A nanobody against a phage integrase SAM-like domain from Clostridioides difficile

The starting design was a nanobody that sat against a largely helical surface and an adjoining loop of its target, a Clostridioides difficile protein containing an N-terminal phage integrase SAM-like domain.

Target sequence: MKEYENTGIMFDECEMNLAEYLDFWFNKYVILNCKYNTQESYRIHIQTHIKPALGHYKLKSLTPATLQNFINAKFRSNYSQSTLEVIRAILKKL

Starting nanobody: DVQLVESGGGLVQPGGSLRLSCAASESIAGIDYLAWYRQGPGEQRELVAVISKDGTTYYADSVKGRFTISRDNAKNMVYLLMSNLRPEDTAVYYCNRGGSGPWGQGTQVTVSS

Computed backbone of the complex, before any changes:
Amino acid sequence: MKEYENTGIMFDECEMNLAEYLDFWFNKYVILNCKYNTQESYRIHIQTHIKPALGHYKLKSLTPATLQNFINAKFRSNYSQSTLEVIRAILKKL
Amino acid sequence: DVQLVESGGGLVQPGGSLRLSCAASESIAGIDYLAWYRQGPGEQRELVAVISKDGTTYYADSVKGRFTISRDNAKNMVYLLMSNLRPEDTAVYYCNRGGSGPWGQGTQVTVSS
Repeated sequence: MKEYENTGIMFDECEMNLAEYLDFWFNKYVILNCKYNTQESYRIHIQTHIKPALGHYKLKSLTPATLQNFINAKFRSNYSQSTLEVIRAILKKL
Repeated sequence: DVQLVESGGGLVQPGGSLRLSCAASESIAGIDYLAWYRQGPGEQRELVAVISKDGTTYYADSVKGRFTISRDNAKNMVYLLMSNLRPEDTAVYYCNRGGSGPWGQGTQVTVSS
């Protein structure tokens, strides 16, 4: 798992939950740096998968095991490899 | 290359209801996400609702409690039941595979007093 301390804003966000971080990241980086289709792909995956399952966790509480268990659950639900790779790409921004 | 064709839009009074339909040219059973978007005059397209392959749903806060997305895999249909409609729901509504691929023409919903 990519460490939360790999971003310049992670220290100030120690008490923020994942949902708040993803909203910040989306509005500050994704909107400005990604094409529309990529923005919408990220939005769908955040809103339908990541936030409902993991959004309540404090960033400092997330472990590689928690993230891997989440990915495994989506694989067991028969989601495509493309979907799993987008989820992994978003989670690497932590 | 699944084609998705929207229908069921129209003119409705505030507080009214409409059911939008999205007909797919092929099986939707294997599609990870089916979504409704809308675009108001002069605005960018916004996500309204999603139904995932496993039946999980998502709704934008602006429509939560008033709109219901569903899918019928046997008929290759996606539906959006809209209740308690408001003027701000006026938009062209689009059905799409999670924001990717070509967009259809959409179906116009107009909520006017």

Residues are numbered sequentially along each chain, without an antibody numbering scheme. All structures and binding effects described here were computed, and none was measured.

In the nanobody's CDR1, Asp32 reached the target's Tyr79, Ser80 and Thr83, while Tyr33 lay among Ile44, His45, His49 and Thr83. From CDR2, Val50 rested on the target's Ile44 and Thr48, Tyr58 on Gln47, and Lys53 and Asp54 on the loop at Tyr79. Framework residues Tyr37, Leu47 and Trp103 met the target's Tyr36, Glu40, Arg43 and Ile44. Each variant was compared with the baseline, the best design up to that point.

Y58F gave essentially no change in predicted binding. In CDR2, phenylalanine lay against the target's Gln47 just as tyrosine had, suggesting that the hydroxyl contributed little. The baseline kept Tyr58.

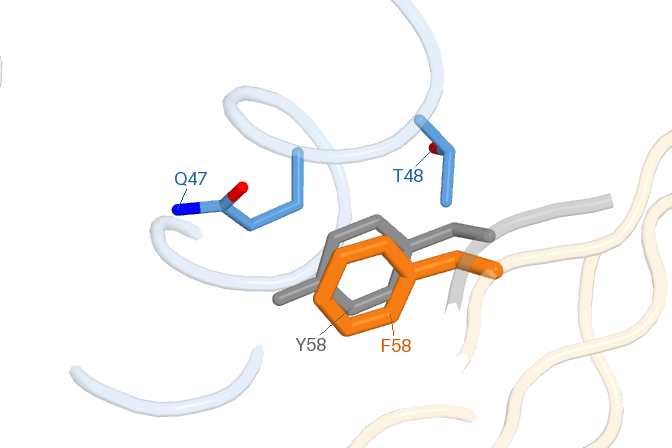
Y58F beside the target's Gln47 and Thr48, with the old side chain in gray, the new one in orange and target residues in blue. In every panel, a dashed line is a polar contact in that particular model; the text goes by what most predictions agree on, which may be fewer bonds.

D32Y is worth a look, because it severely impaired predicted binding. The CDR1 aspartate had rested on the target's Tyr79 and hydrogen-bonded to Thr83 and to both the backbone and side chain of Ser80. Tyrosine, which cannot reproduce that compact set of bonds, left the complex without a reliable model and was dropped.

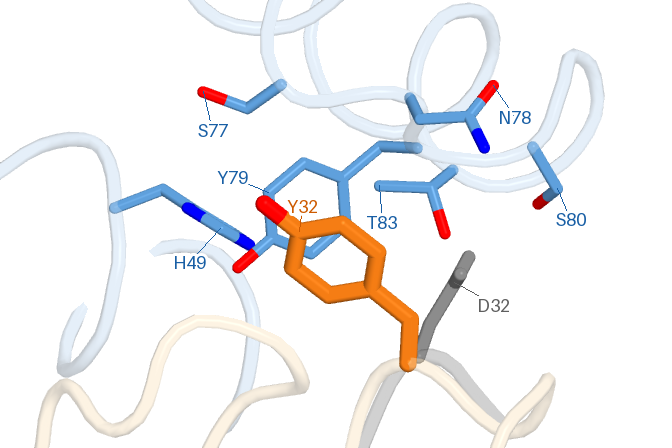
D32Y laid onto the baseline pose, near the target's His49, Tyr79, Ser80 and Thr83.

Here is what Y33I did: it left predicted affinity about the same. Of the CDR1 tyrosine's contacts, isoleucine kept only the target's Ile44, giving up Thr83 and the hydrogen bonds to His45 and His49. The binder's Asp32 exchanged its Ser80 bonds for one to His49, and Tyr37 lost its bond to Glu40, but Thr56 reached the target's Thr48 and the Arg45 backbone bonded to Tyr36. These gains may have offset the losses. Tyr33 stayed.

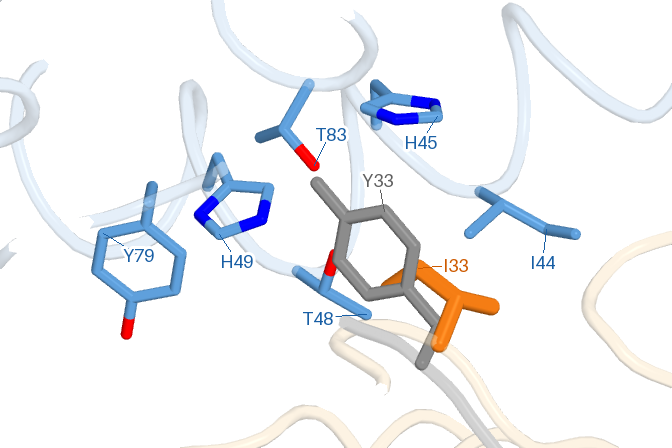
Y33I among the target's Ile44, His45, His49 and Thr83.

Carrying D32L, the binder was predicted to attach far less firmly. Leucine is near aspartate in size but cannot hydrogen-bond through its side chain to the target's Ser80 or Thr83. No dependable pose emerged, and the change was discarded.

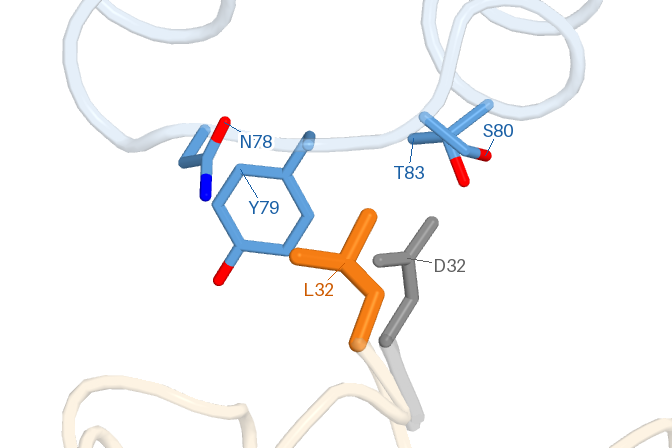
D32L placed on the baseline pose, by the target's Tyr79, Ser80 and Thr83.

Once D32G was introduced, the modelled interaction weakened sharply and the binder's placement became uncertain. Glycine adds no bulk, so crowding alone could not account for the losses here, and the missing carboxylate was a likelier cause. Asp32 remained.

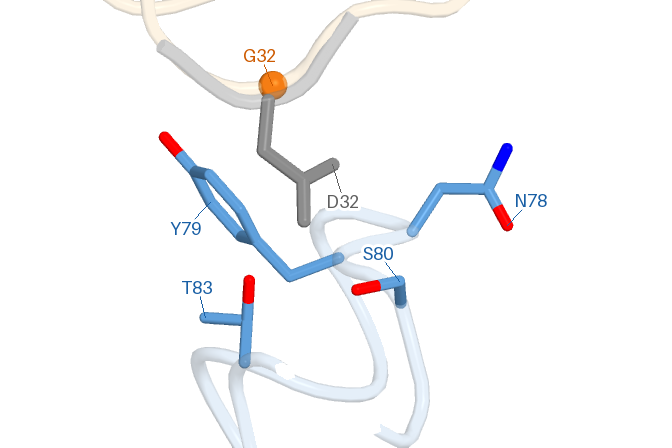
D32G overlaid on the baseline pose, with the target's Asn78, Tyr79, Ser80 and Thr83.

After Y58N, the binder showed a large loss in predicted affinity, with no trustworthy pose. Asparagine is short and polar, and probably could not replace the broad face that the ring had offered the target's Gln47. It was not kept.

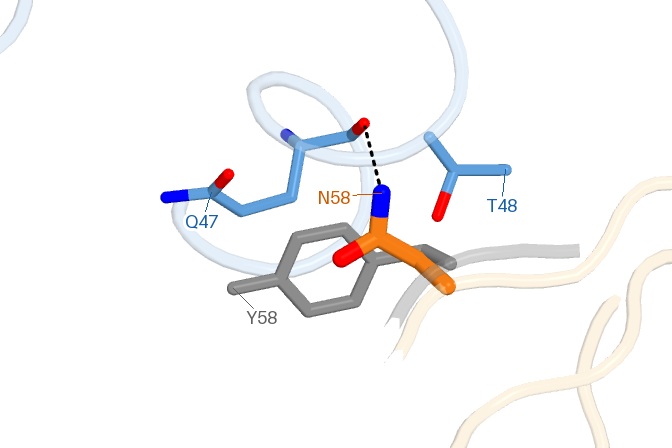
Y58N next to the target's Gln47 and Thr48.

D54F made a worse predicted binder. The CDR2 aspartate had both touched and hydrogen-bonded to the target's Tyr79. Phenylalanine kept the packing and added Ser77, but lost that bond, and the one from the binder's Tyr37 to Glu40 also disappeared. The extra nonpolar contact apparently did not compensate, so Asp54 stayed.

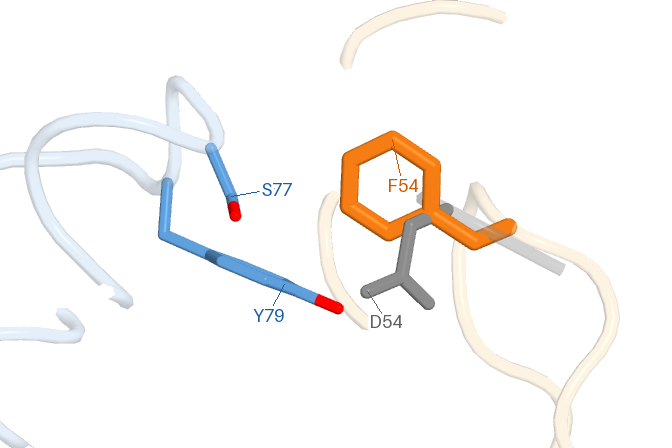
D54F with the target's Ser77 and Tyr79.

Y58T merits a look, because it impaired predicted binding. The model was too uncertain to assign new contacts, but a small, branched threonine would cover much less of the target's Gln47 than a ring. The baseline was unchanged.

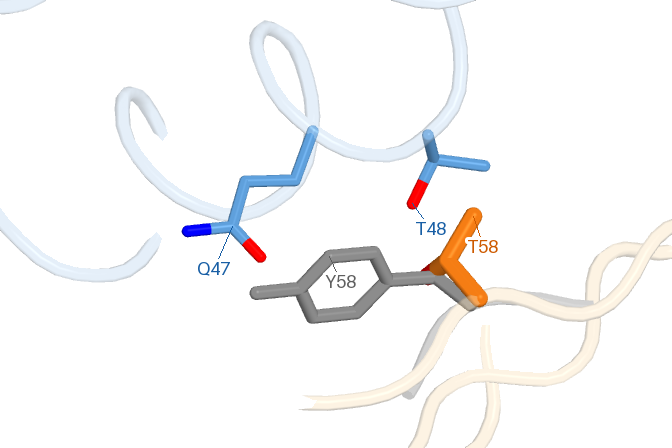
Y58T near the target's Gln47 and Thr48.

As for Y58L, it lowered predicted affinity, again without a convincing pose, and was set aside. Since phenylalanine had been tolerated and leucine was not, the contact with the target's Gln47 seemed to need a flat aromatic surface more than hydrophobicity alone.

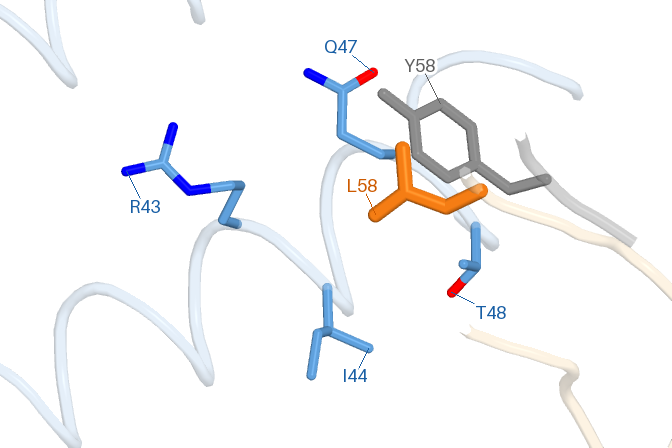
Y58L with the target's Arg43, Ile44, Gln47 and Thr48.

With D32V, the binder was expected to hold the target much less firmly, and it could not be placed reliably. Like leucine, valine offered only hydrocarbon to the hydroxyls of the target's Ser80 and Thr83. It was dropped.

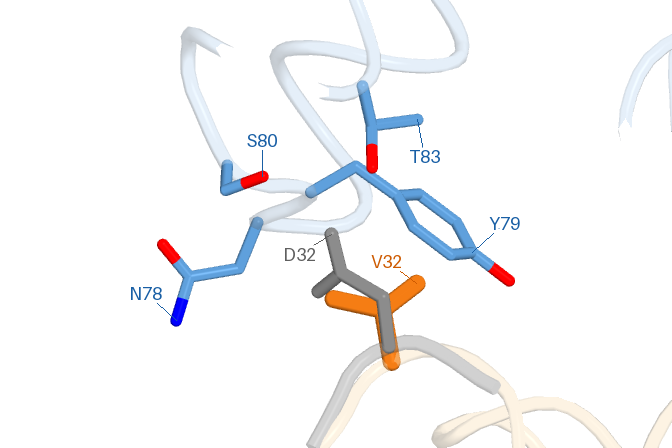
D32V set on the baseline pose, beside the target's Tyr79, Ser80 and Thr83.

When D32S went in, the predicted interaction weakened greatly and no clear pose remained. Serine can hydrogen-bond, but one short, neutral hydroxyl probably could not serve the target's Ser80 and Thr83 together as two carboxylate oxygens had. Asp32 was retained.

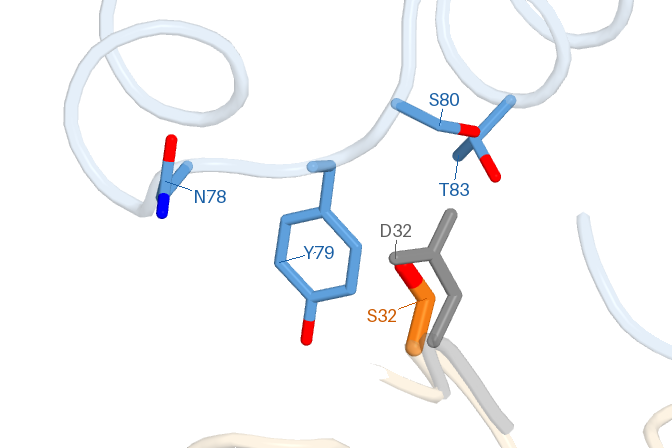
D32S superimposed on the baseline pose, near the target's Tyr79, Ser80 and Thr83.

Following Y33R, predicted affinity fell far below the baseline, and the pose was unreliable. Isoleucine had shown that tyrosine's hydrogen bonds could be spared, so the trouble may have been a long, positively charged side chain beside the target's Ile44, His45 and His49. The change was rejected.

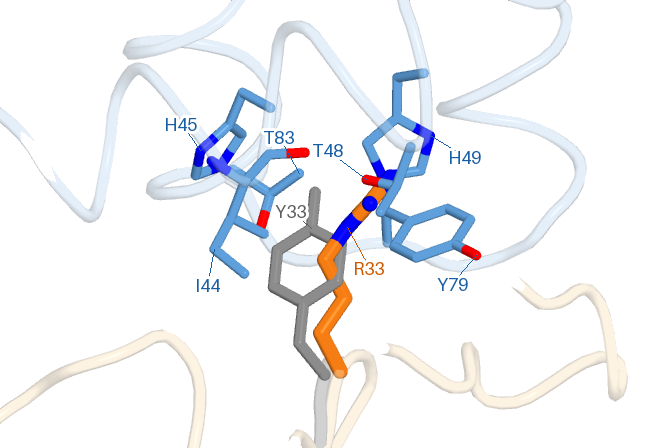
Y33R laid onto the baseline pose, among the target's Ile44, His45, His49 and Thr83.

K53V produced no appreciable change in predicted binding. This CDR2 position lost its hydrogen bond to the backbone of the target's Asn78 but still touched Tyr79, which the binder's Tyr33 now contacted too. The bond appeared dispensable, though with nothing gained overall, Lys53 stayed.

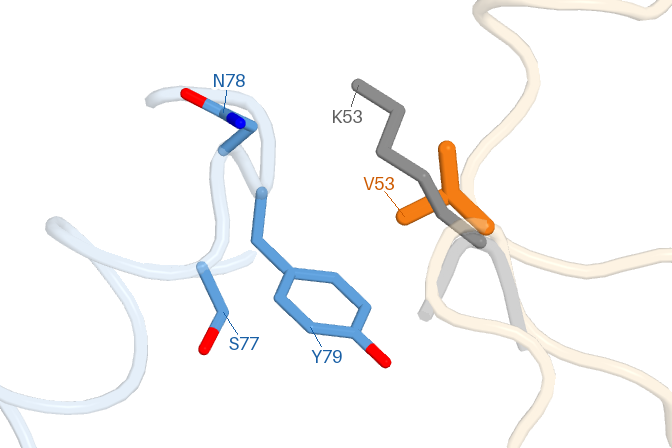
K53V by the target's Ser77, Asn78 and Tyr79.

S52T deserves a look, because it improved predicted binding. In CDR2, serine had only grazed the target's Thr48 and Tyr79, whereas threonine packed against Thr48, plausibly through its added methyl group. Elsewhere, the binder's Arg45 backbone gained a hydrogen bond to the target's Tyr36, and Tyr37 lost its bond to Glu40. This variant became the baseline.

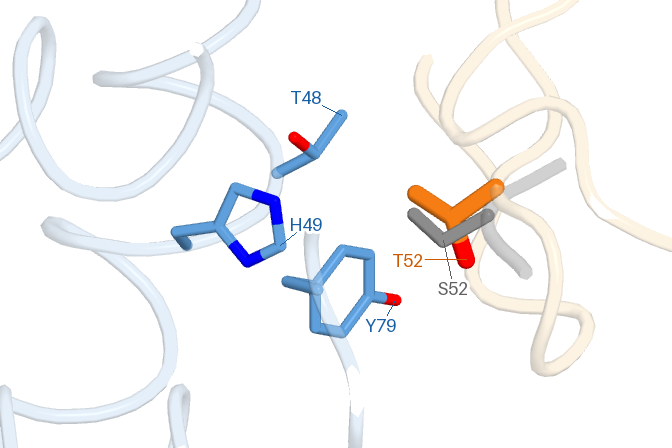
S52T with the target's Thr48, His49 and Tyr79.

What D32Q did to this new baseline was to lower predicted affinity steeply, leaving no credible pose. Glutamine's amide could in principle bond to the target's Ser80 and Thr83, but it is neutral and has only one accepting oxygen. Polarity alone seemed insufficient, and Asp32 stayed.

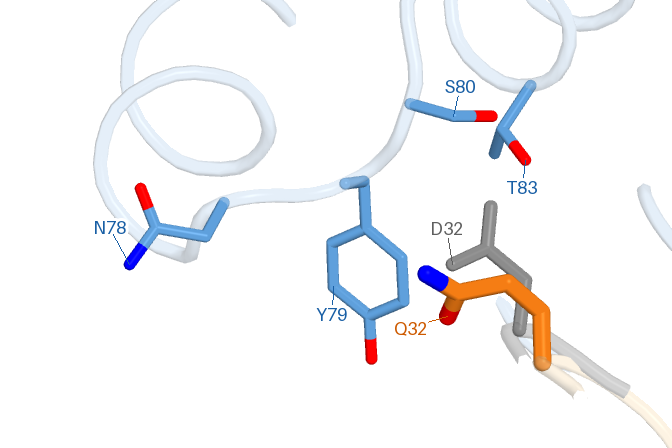
D32Q placed on the baseline pose, near the target's Tyr79, Ser80 and Thr83.

Carrying D32E, the binder was predicted to attach more firmly. Glutamate kept the packing on the target's Tyr79 and the hydrogen bonds to Thr83 and to the Ser80 backbone and side chain. The contacts were the same, so they do not explain the gain. The contrast with the similarly sized glutamine did, however, point to the carboxylate as the requirement. D32E joined S52T in the baseline.

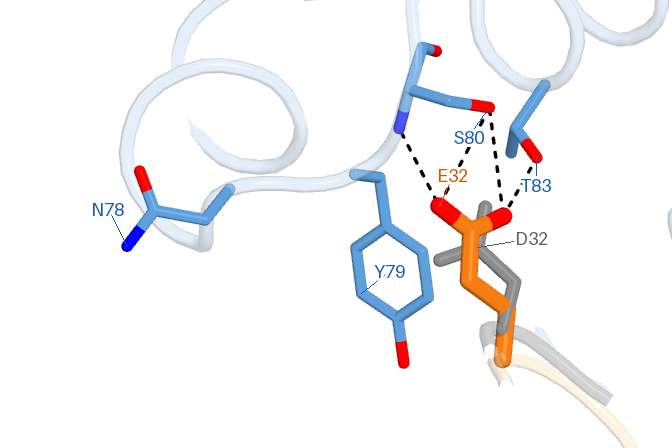
D32E beside the target's Asn78, Tyr79, Ser80 and Thr83.

Once G99W was introduced, the modelled interaction strengthened greatly. The CDR3 glycine had hardly brushed the target's Tyr36, Asn37 and Ile44. Tryptophan spread over Asn37, Glu40, Ser41, Ile44 and His45, while the binder's Val50 lost contact with Thr48. The broad indole seemed to cover a helical surface that had been left mostly unused, and it was carried forward.

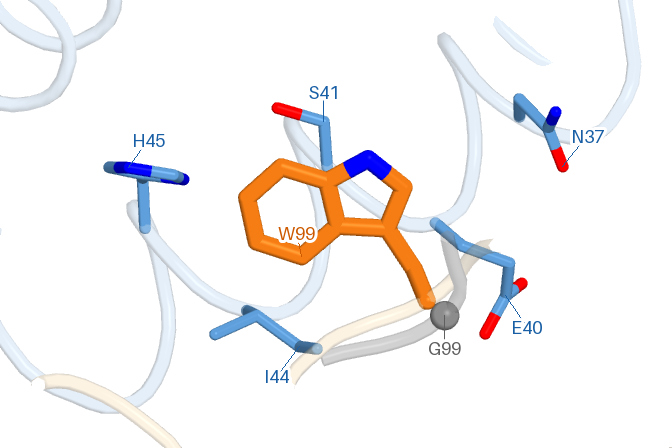
G99W against the target's Asn37, Glu40, Ser41, Ile44 and His45.

After W99D, the binder showed a large loss in predicted affinity relative to that baseline. Aspartate made only glancing contact with the target's Asn37 and Glu40, and the return of the binder's Val50 to Thr48 did not make up for it. Losing the indole's surface was the likely cause, perhaps compounded by repulsion from Glu40. Trp99 was kept.

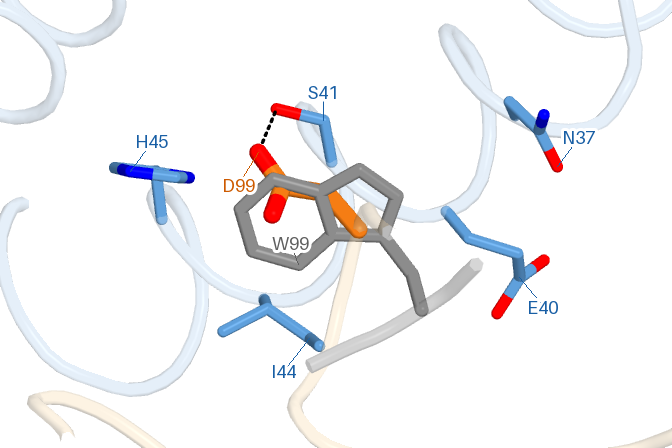
W99D with the target's Asn37, Glu40, Ser41, Ile44 and His45.

Y58R made a far worse predicted binder, whose position on the target was uncertain. Arginine has a planar tip, but its flexible, charged side chain apparently could not stand in for an aromatic ring on the target's Gln47. Tyr58 remained.

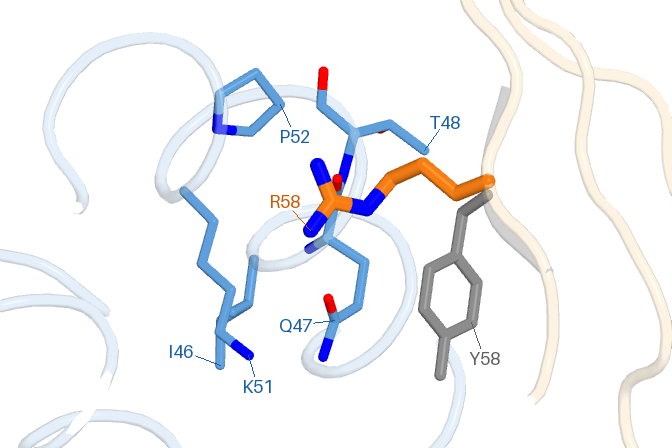
Y58R overlaid on the baseline pose, near the target's Gln47, Thr48, Lys51 and Pro52.

The best design overall carried S52T, D32E and G99W. It was predicted to bind far better than the starting nanobody, and its interface was modelled with confidence.

Final nanobody: DVQLVESGGGLVQPGGSLRLSCAASESIAGIEYLAWYRQGPGEQRELVAVITKDGTTYYADSVKGRFTISRDNAKNMVYLLMSNLRPEDTAVYYCNRGWSGPWGQGTQVTVSS

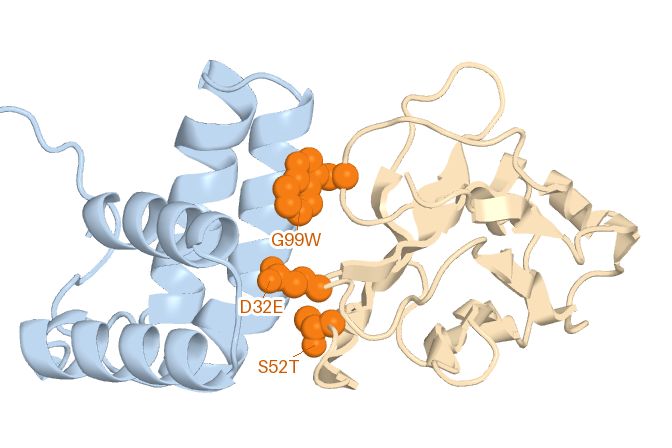
The whole final complex, with the target in pale blue, the binder in pale orange and side chains that differ from the start as orange spheres.

For this target, the predictions favored three features above all. The first was a carboxylate at binder position 32, preferably glutamate, bonding to the target's Ser80 and Thr83. The second was tryptophan at 99, covering the helical patch from the target's Asn37 to His45. The third was an aromatic ring at 58, tyrosine or phenylalanine, against the target's Gln47.

Around these, the models preferred threonine to serine at binder position 52, facing the target's Thr48, and aspartate to phenylalanine at 54, facing Tyr79. Position 33 accepted tyrosine or isoleucine against the target's Ile44, and position 53 accepted lysine or valine. The predictions argued against every neutral residue tried at 32, every nonaromatic residue tried at 58, arginine at 33, and glycine or aspartate in place of the tryptophan at 99.